Interviewer: A phenylalanine on one of the target's strands lies in a site made mostly of loops. What protein is this, and what faces it?

Designer: It is a DUF2141 domain-containing protein from unclassified Ignavibacteriota, possibly just one domain, facing a helical minibinder of 94 residues. Every structure and binding effect here is inferred by computation, not observed.

Interviewer: The target sequence is: MIKIIVMTMLLLTTASSKHTLTVEVENVDPGKGTVYLAFYDNKDDFLDHDNTTFFKAVKADSKVLKVTIPNVKKGWWAMAVLQDENGNKKMDYNFFGAPKENFGFSNNPRIFMAEPSYDECKFYLQSDTTIKVDID

The starting binder is: SKRDERMVEEAVKIAKETLEKIEKEEEKTKKNPAMEKIKLILKGVVEDPEPNKKQVIFSLMLLQRILKKNPDNKDVVKILDPLFKETEEKISKV

Predicted structure:
Amino acid sequence: MIKIIVMTMLLLTTASSKHTLTVEVENVDPGKGTVYLAFYDNKDDFLDHDNTTFFKAVKADSKVLKVTIPNVKKGWWAMAVLQDENGNKKMDYNFFGAPKENFGFSNNPRIFMAEPSYDECKFYLQSDTTIKVDID
Amino acid sequence: SKRDERMVEEAVKIAKETLEKIEKEEEKTKKNPAMEKIKLILKGVVEDPEPNKKQVIFSLMLLQRILKKNPDNKDVVKILDPLFKETEEKISKV
């Protein structure tokens, strides 16, 4: 019994628990500031800038940005993208006098008058995956 | 579209009215970090010479986040609840 349990646990630990996530950010305004990507691995912290799981920041140097993130844990994720043309250099919602930002969310939900829910934005990461996020 | 332009015009008007209410209550606003953030967001909407739908939606999302993070702040609730009610009434009918 102990040998079977150890072999079963070894088989489970050899199944990859981490994957490469690639985000293709579409409709970037090239040459205008920085694109921030914020990732959330749980519903309760979704879009809370103080509790973002991790961030990425890349220069807005092309209309389509391909952001490759290694070693992302298996499971449910959601993410938001913000192009900060004014150089606030923060992935948070406290923009000083600058409402001219392109933004989007994983799964490209329709947005009207309210932020999207985690459930609308979530995706399940179980293999190396590419997602497309439209910020126009 | 003309519907989007009407939506934007109404949202800018609501933002201006709300900002004026906050400024009349200057004493409390100056000591409240959440109200200072609300003022900055509203000023960004009002002072934008070429406002558009996407940026109005972004500003509303920021204000909604402030309300969500400050549910017990009576000054925030007093200002933001009417803003969202008026926005829903005027923009939903357009």
């Amino acid at each position: 019994m102990i040998k079977i349990i150890v072999m079963t646990m070894l088989l489970l630990t050899t199944a990859s628990s981490k994957h490469t996530l690639t985000v293709e950010v579409e409709n970037v305004d090239p040459g205008k500031g920085t694109v921030y990507l914020a990732f959330y691995d749980n519903k309760d912290d979704f879009l809370d800038h103080d509790n973002t799981t991790f961030f990425k920041a890349v220069k807005a140097d092309s209309k389509v940005l391909k952001v490759t993130i290694p070693n992302v844990k298996k499971g449910w994720w959601a993410m938001a993208v913000l192009q900060d043309e004014n150089g606030n250099k923060k992935m948070d919602y406290n923009f000083f006098g600058a409402p001219k930002e392109n933004f989007g969310f994983s799964n490209n939900p329709r947005i009207f008058m309210a932020e999207p829910s985690y459930d609308e934005c979530k995706f399940y990461l179980q293999s190396d995956t590419t997602i497309k996020v439209d910020i126009d | 579209s003309k519907r989007d332009e009407r939506m934007v015009e109404e949202a800018v008007k609501i933002a201006k009215e709300t900002l004026e209410k906050i400024e009349k209550e200057e004493e409390k606003t100056k000591k409240n970090p959440a109200m200072e953030k609300i003022k900055l967001i509203l000023k960004g909407v009002v002072e934008d010479p070429e406002p558009n739908k996407k940026q109005v939606i972004f500003s509303l999302m920021l204000l909604q986040r402030i309300l969500k993070k400050n549910p017990d702040n009576k000054d925030v609730v007093k200002i933001l609840d009417p803003l969202f009610k008026e926005t829903e009434e005027k923009i939903s009918k357009v």

How do they meet?

Designer: Mainly through the binder's third helix. Its Lys54, Phe58 and Met61 all touch that phenylalanine, target Phe103, while its Arg65 forms a salt bridge with target Glu115.

Interviewer: What happens with binder mutations Glu50 to Met, Phe58 to Leu and Ile91 to Phe?

Designer: They are predicted to be neutral, so the start remains the running best. Met50 loses a backbone hydrogen bond to target Lys100. Leu58 keeps target Phe95 and Phe103 but loses Leu82, while Phe91 adds target Phe112. Gains and losses may cancel.

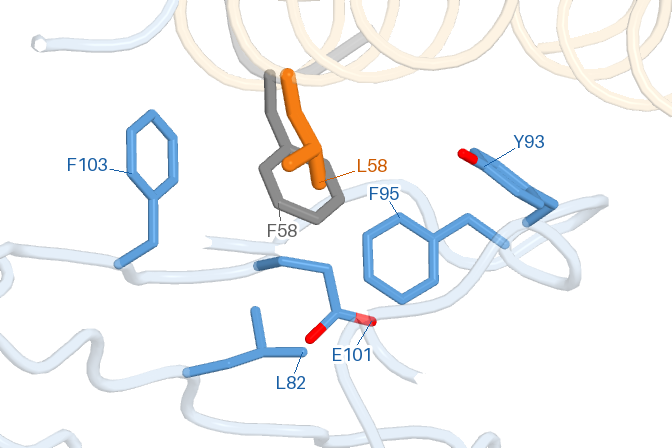
Binder Phe58 to Leu, with the old side chain gray, the new one orange, and target residues including Leu82, Phe95 and Phe103 blue. Here and below, any dashes link polar atoms that lie close in one sampled model; the discussion ignores those that don't recur across predictions.

Interviewer: And Lys54 to Arg, Leu62 to Val and Gln64 to Val?

Designer: Predicted affinity is far lower, with no reliable placement of the binder. Lys54 had hydrogen-bonded to the backbone of target Phe103, Ile135 and Asp136, where arginine's broader tip may not fit. Both valines also make poorer helix residues, so the blame is unassigned.

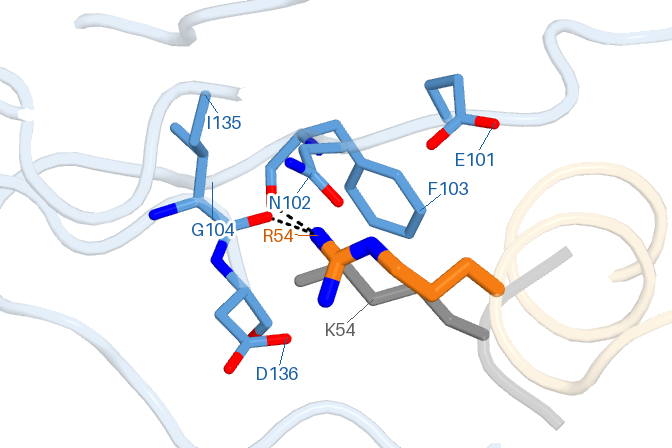
Lys54 to Arg beside target Phe103, Ile135 and Asp136.

Interviewer: What about Lys37 to Ala, Phe58 to Gln and Gln64 to Gly?

Designer: This variant is predicted to be tolerated, leaving the running best unchanged. Gln58 still touches target Phe103 and hydrogen-bonds to the Lys100 backbone. Gly64 gives up target Ala114 and Glu115, and position 37 has no lasting contact. Neither Phe58 nor Gln64 seems indispensable here.

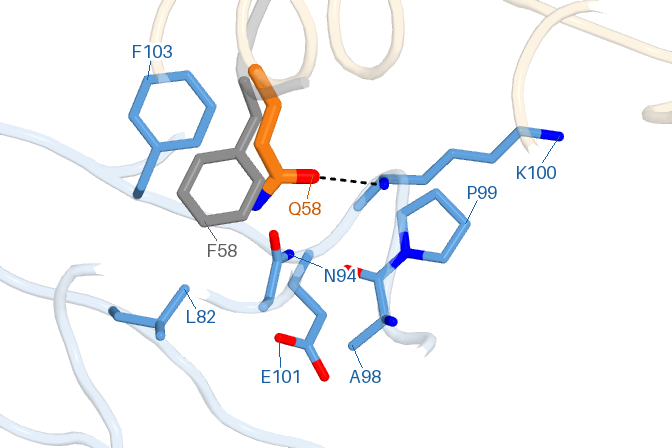
Phe58 to Gln near target Lys100 and Phe103.

Interviewer: How do Phe58 to Leu, Leu60 to Phe and Ser92 to Met fare?

Designer: They are favored by the calculation and become the running best. Leu58 rests against target Pro99 and Phe103. Phe60 presses on target Met113, which leucine only grazed, and Met92, in the fourth helix, reaches target Phe112 and Met113. Covering that hydrophobic loop plausibly helps, though no mutation is isolated.

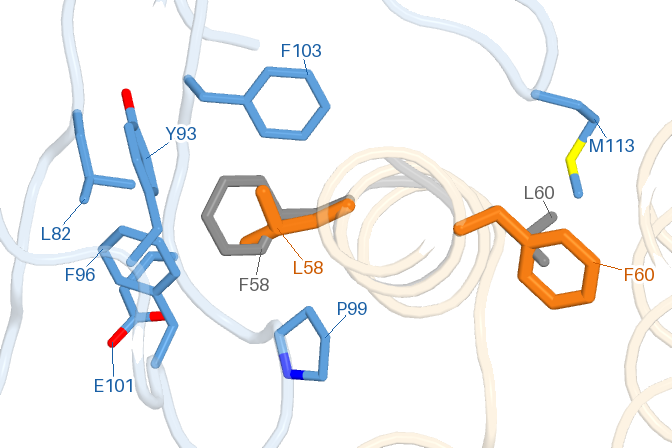
Phe58 to Leu and Leu60 to Phe with target Pro99, Phe103 and Met113.

Interviewer: Suppose Lys54, Gln55 and Leu62 each change to Glu.

Designer: That is predicted to be severely damaging, and the binder's position becomes uncertain. Glutamate cannot donate Lys54's hydrogen bonds and would put negative charge near target Asp136. The old contacts of Gln55 with target Pro99 and Leu62 with target Tyr93 are also at stake.

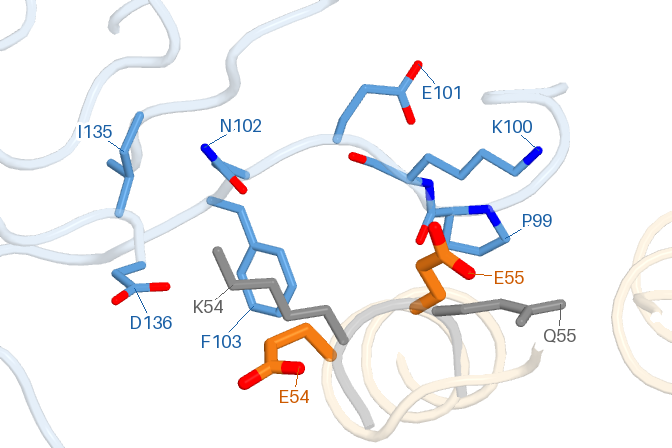
Lys54 to Glu and Gln55 to Glu, overlaid on the earlier pose, near target Pro99, Asn102 and Asp136.

Interviewer: What of Arg3 to Gly, Ile57 to Phe and Leu62 to Met?

Designer: The variant ranks lower. Phe57 extends from target Ile111 to Phe103, Met113 and Ala114, Met62 trades target Tyr93 for Phe95 and Phe96, and Gly3 removes a like charge near target Arg110. Those apparent gains don't explain the result, although binder Lys68 does lose its salt bridge to target Glu115.

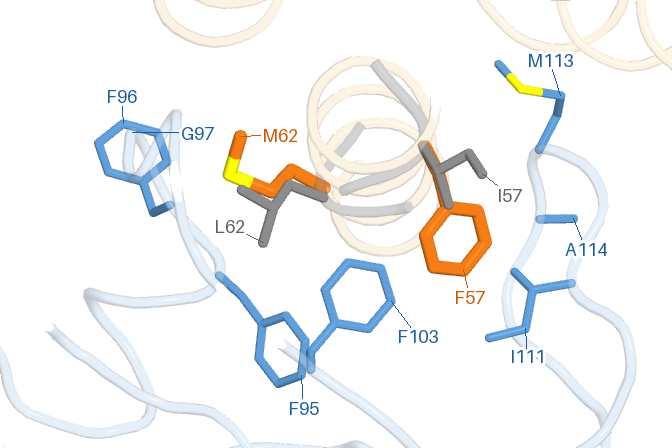
Ile57 to Phe and Leu62 to Met among target Phe95, Phe96, Phe103 and Ile111.

Interviewer: And Met61 to Trp, Gln64 to Asn and Arg65 to Lys?

Designer: They are strongly disfavored by the calculation, which finds no dependable pose. Met61 had nestled among target Phe103, Phe105, Ala114 and Glu115, where tryptophan may be too bulky. Asn64 and Lys65 might also fail to reproduce the bonds to target Glu115 and Leu47.

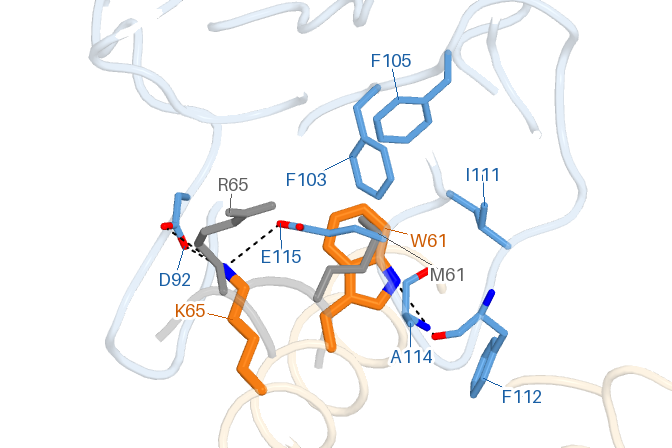
Met61 to Trp and Arg65 to Lys near target Phe103, Phe105 and Glu115.

Interviewer: What comes of Arg3 to Leu, Met7 to Trp and Gln55 to Val?

Designer: Predicted affinity is much lower. In the first helix, Leu3 has no stable contact, and Trp7 adds target Phe112, but binder Ile91 leaves target Met113. Val55 only brushes the loop where Gln55 met target Pro99, so lost reach may contribute.

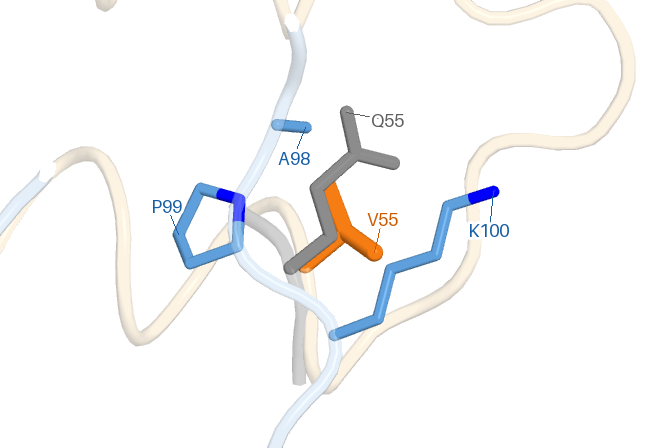
Gln55 to Val beside target Ala98, Pro99 and Lys100.

Interviewer: How about Lys54 to Tyr, Gln64 to Asn and Lys69 to His?

Designer: These are predicted to be highly deleterious, with no convincing arrangement of the complex. Tyrosine lacks Lys54's charged hydrogen-bonding tip, and Asn64 has less reach. Mostly uncharged histidine is a poor substitute in Lys69's salt bridges to target Asp48 and Asp50.

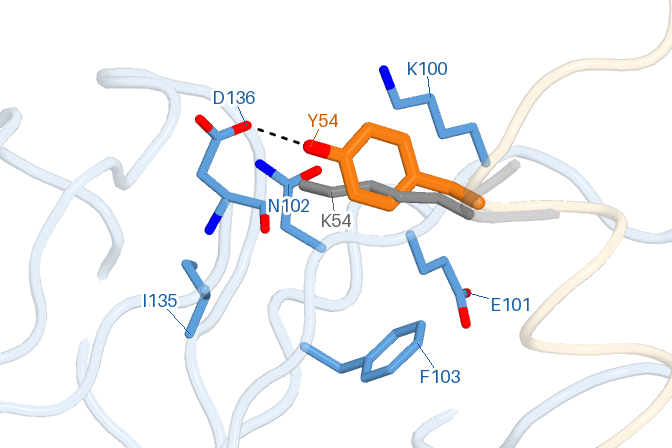
Lys54 to Tyr near target Asn102, Ile135 and Asp136.

Interviewer: What do Val8 to Thr, Met61 to Phe and Thr87 to Gly do?

Designer: Predicted affinity is higher, making this the running best. Phe61 keeps methionine's partners and adds target Phe96, Ile111 and Met113, suggesting that its ring suits this hydrophobic pocket. The binder shifts, with Gly87 scarcely touching target Met113 and binder Leu83 and Phe84 moving onto it. Thr8 makes no stable contact. The credit belongs to the set.

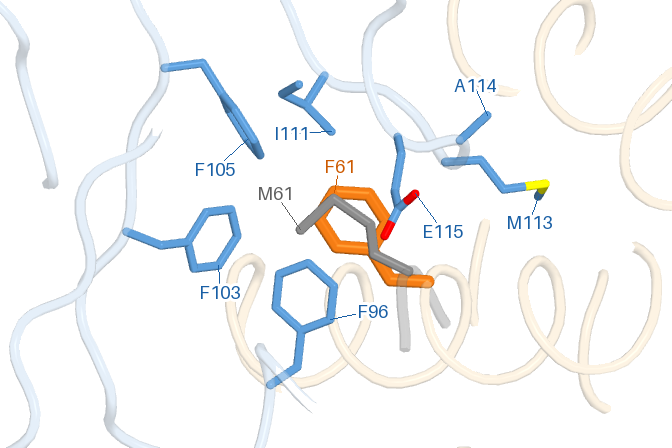
Met61 to Phe among target Phe96, Phe103, Phe105 and Ile111.

Interviewer: And Ala15 to Phe, Lys37 to Gln and Leu62 to Gln?

Designer: The combination is predicted to be beneficial and is carried forward. Positions 15 and 37 have no lasting target contact, and position 62 goes from grazing target Phe96 to grazing Asn94. Binder Asp48, Glu50 and Asn52 now engage target Lys100, while Phe61 loses target Phe103 and Met113. The effect may be indirect.

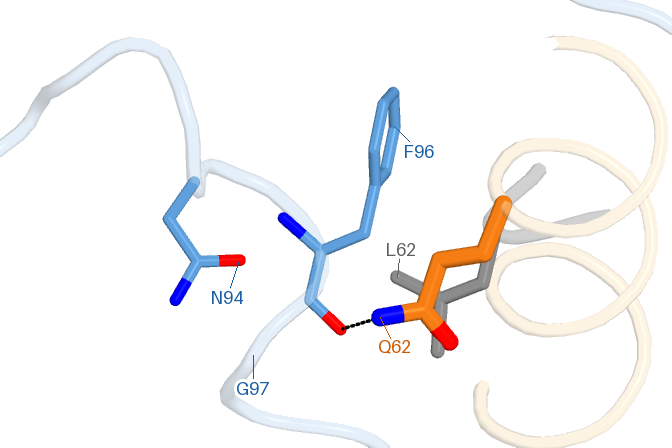
Leu62 to Gln near target Asn94 and Phe96.

Interviewer: What about Thr8 to Ile, Leu58 to Phe and Phe84 to Leu?

Designer: That variant ranks far lower. Phe58 leaves target Phe103 for Met91, Tyr93, Ala98 and Pro99. Leu84 hardly reaches target Met113, and Ile8 loses a faint touch on target Phe112, as binder Met7, Lys53 and Val56 also leave it. The hydrophobic loop seems less well covered.

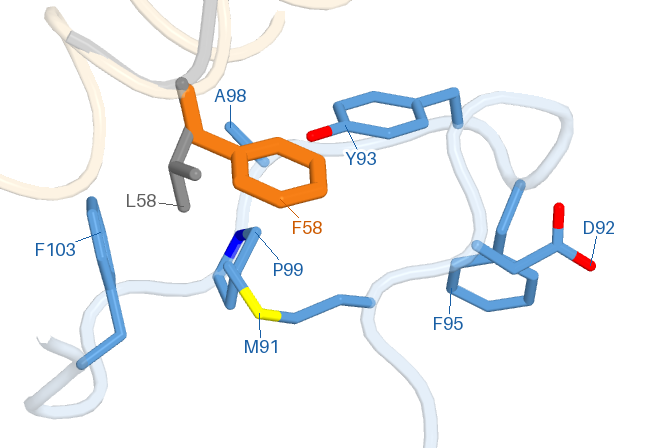
Leu58 to Phe among target Met91, Tyr93, Pro99 and Phe103.

Interviewer: And Lys53 to Pro, Phe61 to Trp and Gln64 to Thr?

Designer: They are predicted to be very damaging. Trp61 spreads further, hydrogen-bonding to the backbone of target Phe112 and Ala114. However, Pro53 loses target Phe112, and Thr64 loses the bond to target Glu115. Proline may also disturb the start of the helix.

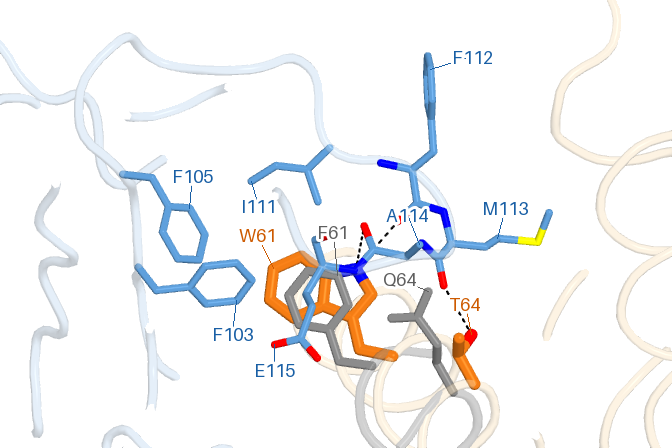
Phe61 to Trp and Gln64 to Thr beside target Phe112, Ala114 and Glu115.

Interviewer: How do Leu58 to Phe, Gly87 to Thr and Glu88 to Lys compare?

Designer: Predicted affinity is substantially lower. Thr87 and Lys88 make fuller contact with target Met113, but Phe58 again abandons target Phe103, for Tyr93 and Pro99, and binder Lys53 loses target Phe112. The larger ring may fit this pose poorly.

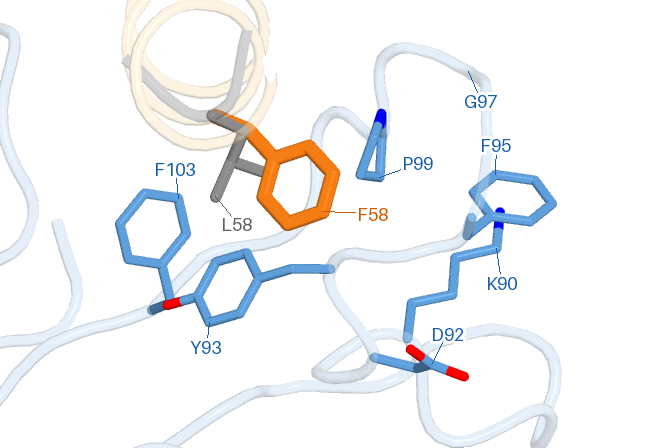
Leu58 to Phe near target Tyr93, Pro99 and Phe103.

Interviewer: What happens with Arg3 to Glu, Gln55 to Arg and Phe60 to Arg?

Designer: They are heavily disfavored by the calculation. Glu3 finds no salt bridge with target Arg110. Arg55 leaves target Lys100, perhaps repelled, and binder Asp48 and Glu50 lose it too. Arg60 hydrogen-bonds to the backbone of target Met113 but gives up Phe112, a natural partner for an aromatic ring.

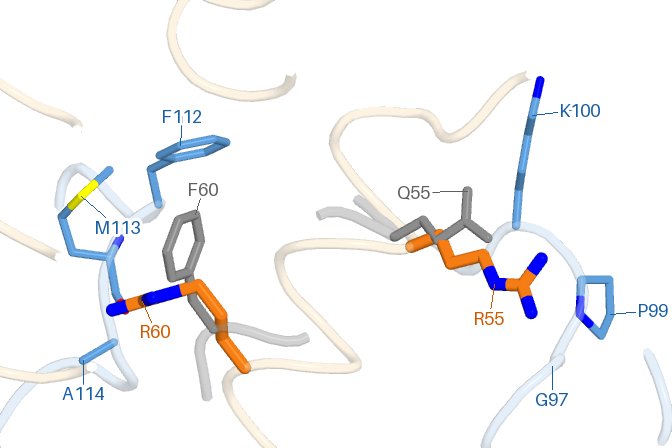
Phe60 to Arg and Gln55 to Arg near target Lys100, Phe112 and Met113.

Interviewer: And Leu58 to Phe, Gln62 to Lys and Gly87 to Gln?

Designer: This set ranks lower. Phe58 keeps target Phe103 this time, adding Tyr93 and Pro99, and Lys62 hydrogen-bonds to the backbone of target Phe95. Gln87 has no stable contact, and binder Met92 loses target Phe112 and Met113, which may outweigh the gains.

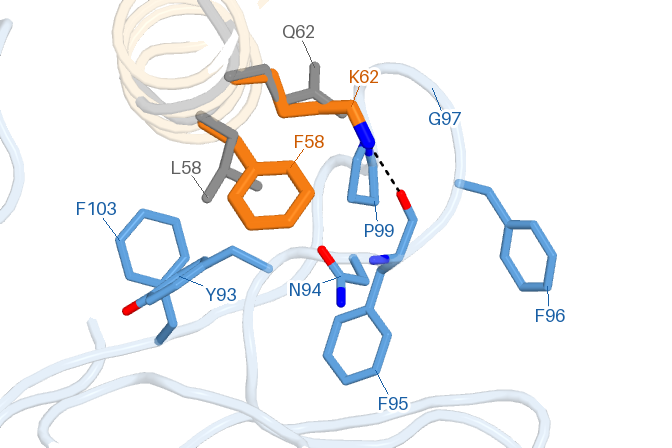
Leu58 to Phe and Gln62 to Lys near target Tyr93, Phe95 and Phe103.

Interviewer: What of Gln55 to Phe, Ile57 to Leu and Phe84 to Leu?

Designer: They are predicted to be strongly deleterious, leaving no trustworthy pose. The originals touched target Lys100, Phe103 with Phe112, and Met113, respectively. Three parts of the interface change together, so the cause is unresolved.

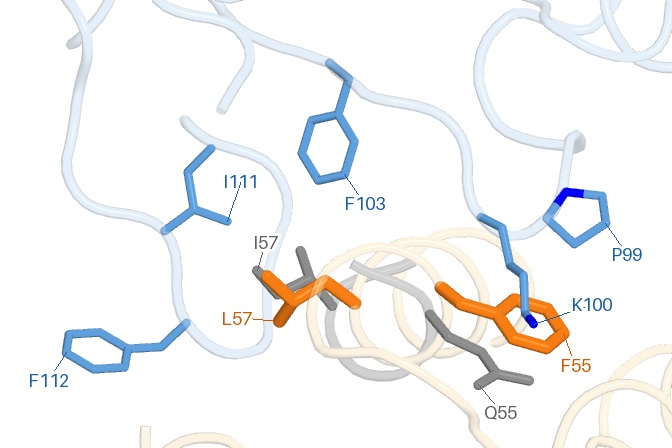
Ile57 to Leu and Gln55 to Phe near target Lys100, Phe103 and Phe112.

Interviewer: How about Asp48 to Gly, Phe60 to Gly and Arg65 to Leu?

Designer: Predicted affinity is far lower. Gly48 loses the salt bridge to target Lys100, Gly60 has no side chain to cover target Phe112 and Met113, and Leu65 cannot make arginine's bonds to target Leu47 and Glu115. The binder shifts, plausibly because several anchors go at once.

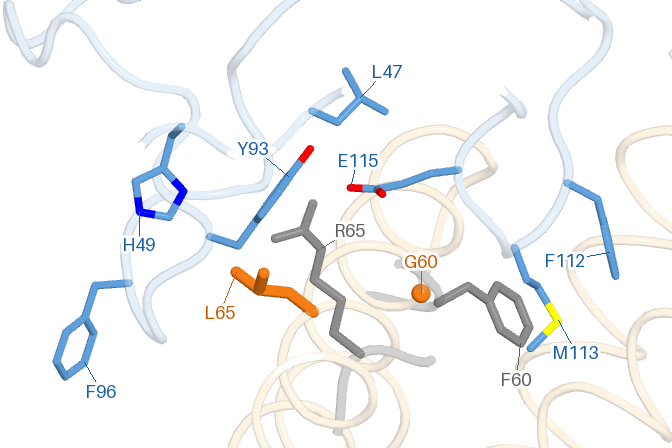
Arg65 to Leu and Phe60 to Gly near target Leu47, Phe112 and Glu115.

Interviewer: And Pro49 to Glu, Leu58 to Phe and Phe61 to Trp?

Designer: They are disfavored by the calculation. Loop position 49 stays out of steady contact. Trp61 gains backbone hydrogen bonds to target Phe112 and Ala114, but Phe58 leaves target Phe103, and binder Arg65 loses its bond to target Leu47. Two enlarged side chains may crowd the helix.

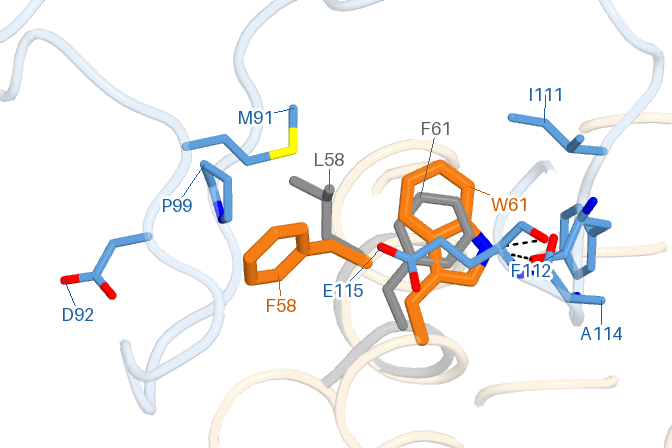
Phe61 to Trp and Leu58 to Phe near target Pro99, Phe112 and Ala114.

Interviewer: Which design is best overall?

Designer: The one that adds Phe15, Gln37 and Gln62, while retaining Thr8, Leu58, Phe60, Phe61, Gly87 and Met92. It ranks far higher than the start, with a confidently predicted interface.

Its sequence is: SKRDERMTEEAVKIFKETLEKIEKEEEKTKKNPAMEQIKLILKGVVEDPEPNKKQVILSFFQLQRILKKNPDNKDVVKILDPLFKEGEEKIMKV

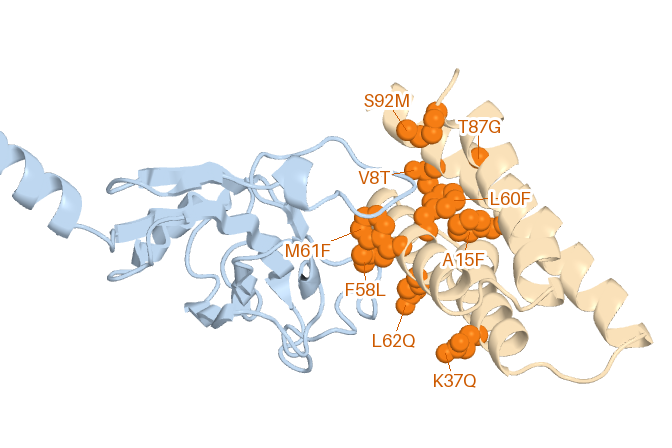
The final complex, with the target pale blue, the binder pale orange and side chains that differ from the start as orange spheres.

Interviewer: What does this target want from a binder?

Designer: The predictions favor hydrophobic coverage flanked by polar anchors. Binder Phe61 sits against target Phe105 and Ile111, with Ile57 and Leu58 on target Phe103. Binder Phe60, Phe84 and Met92 cover the target's Phe112 and Met113 loop. Around them, the favored design keeps Lys54 bonded to target backbone, Arg65 paired with target Glu115, and Asp48 and Gln55 at target Lys100.

The calculations disfavor every variant that replaces Lys54, Gln55 or Arg65, puts tryptophan at 61, shrinks Phe84 or restores phenylalanine at 58. Since mutations come in groups, these are patterns rather than isolated effects. They suggest avoiding extra bulk that adds contacts at the expense of existing anchors.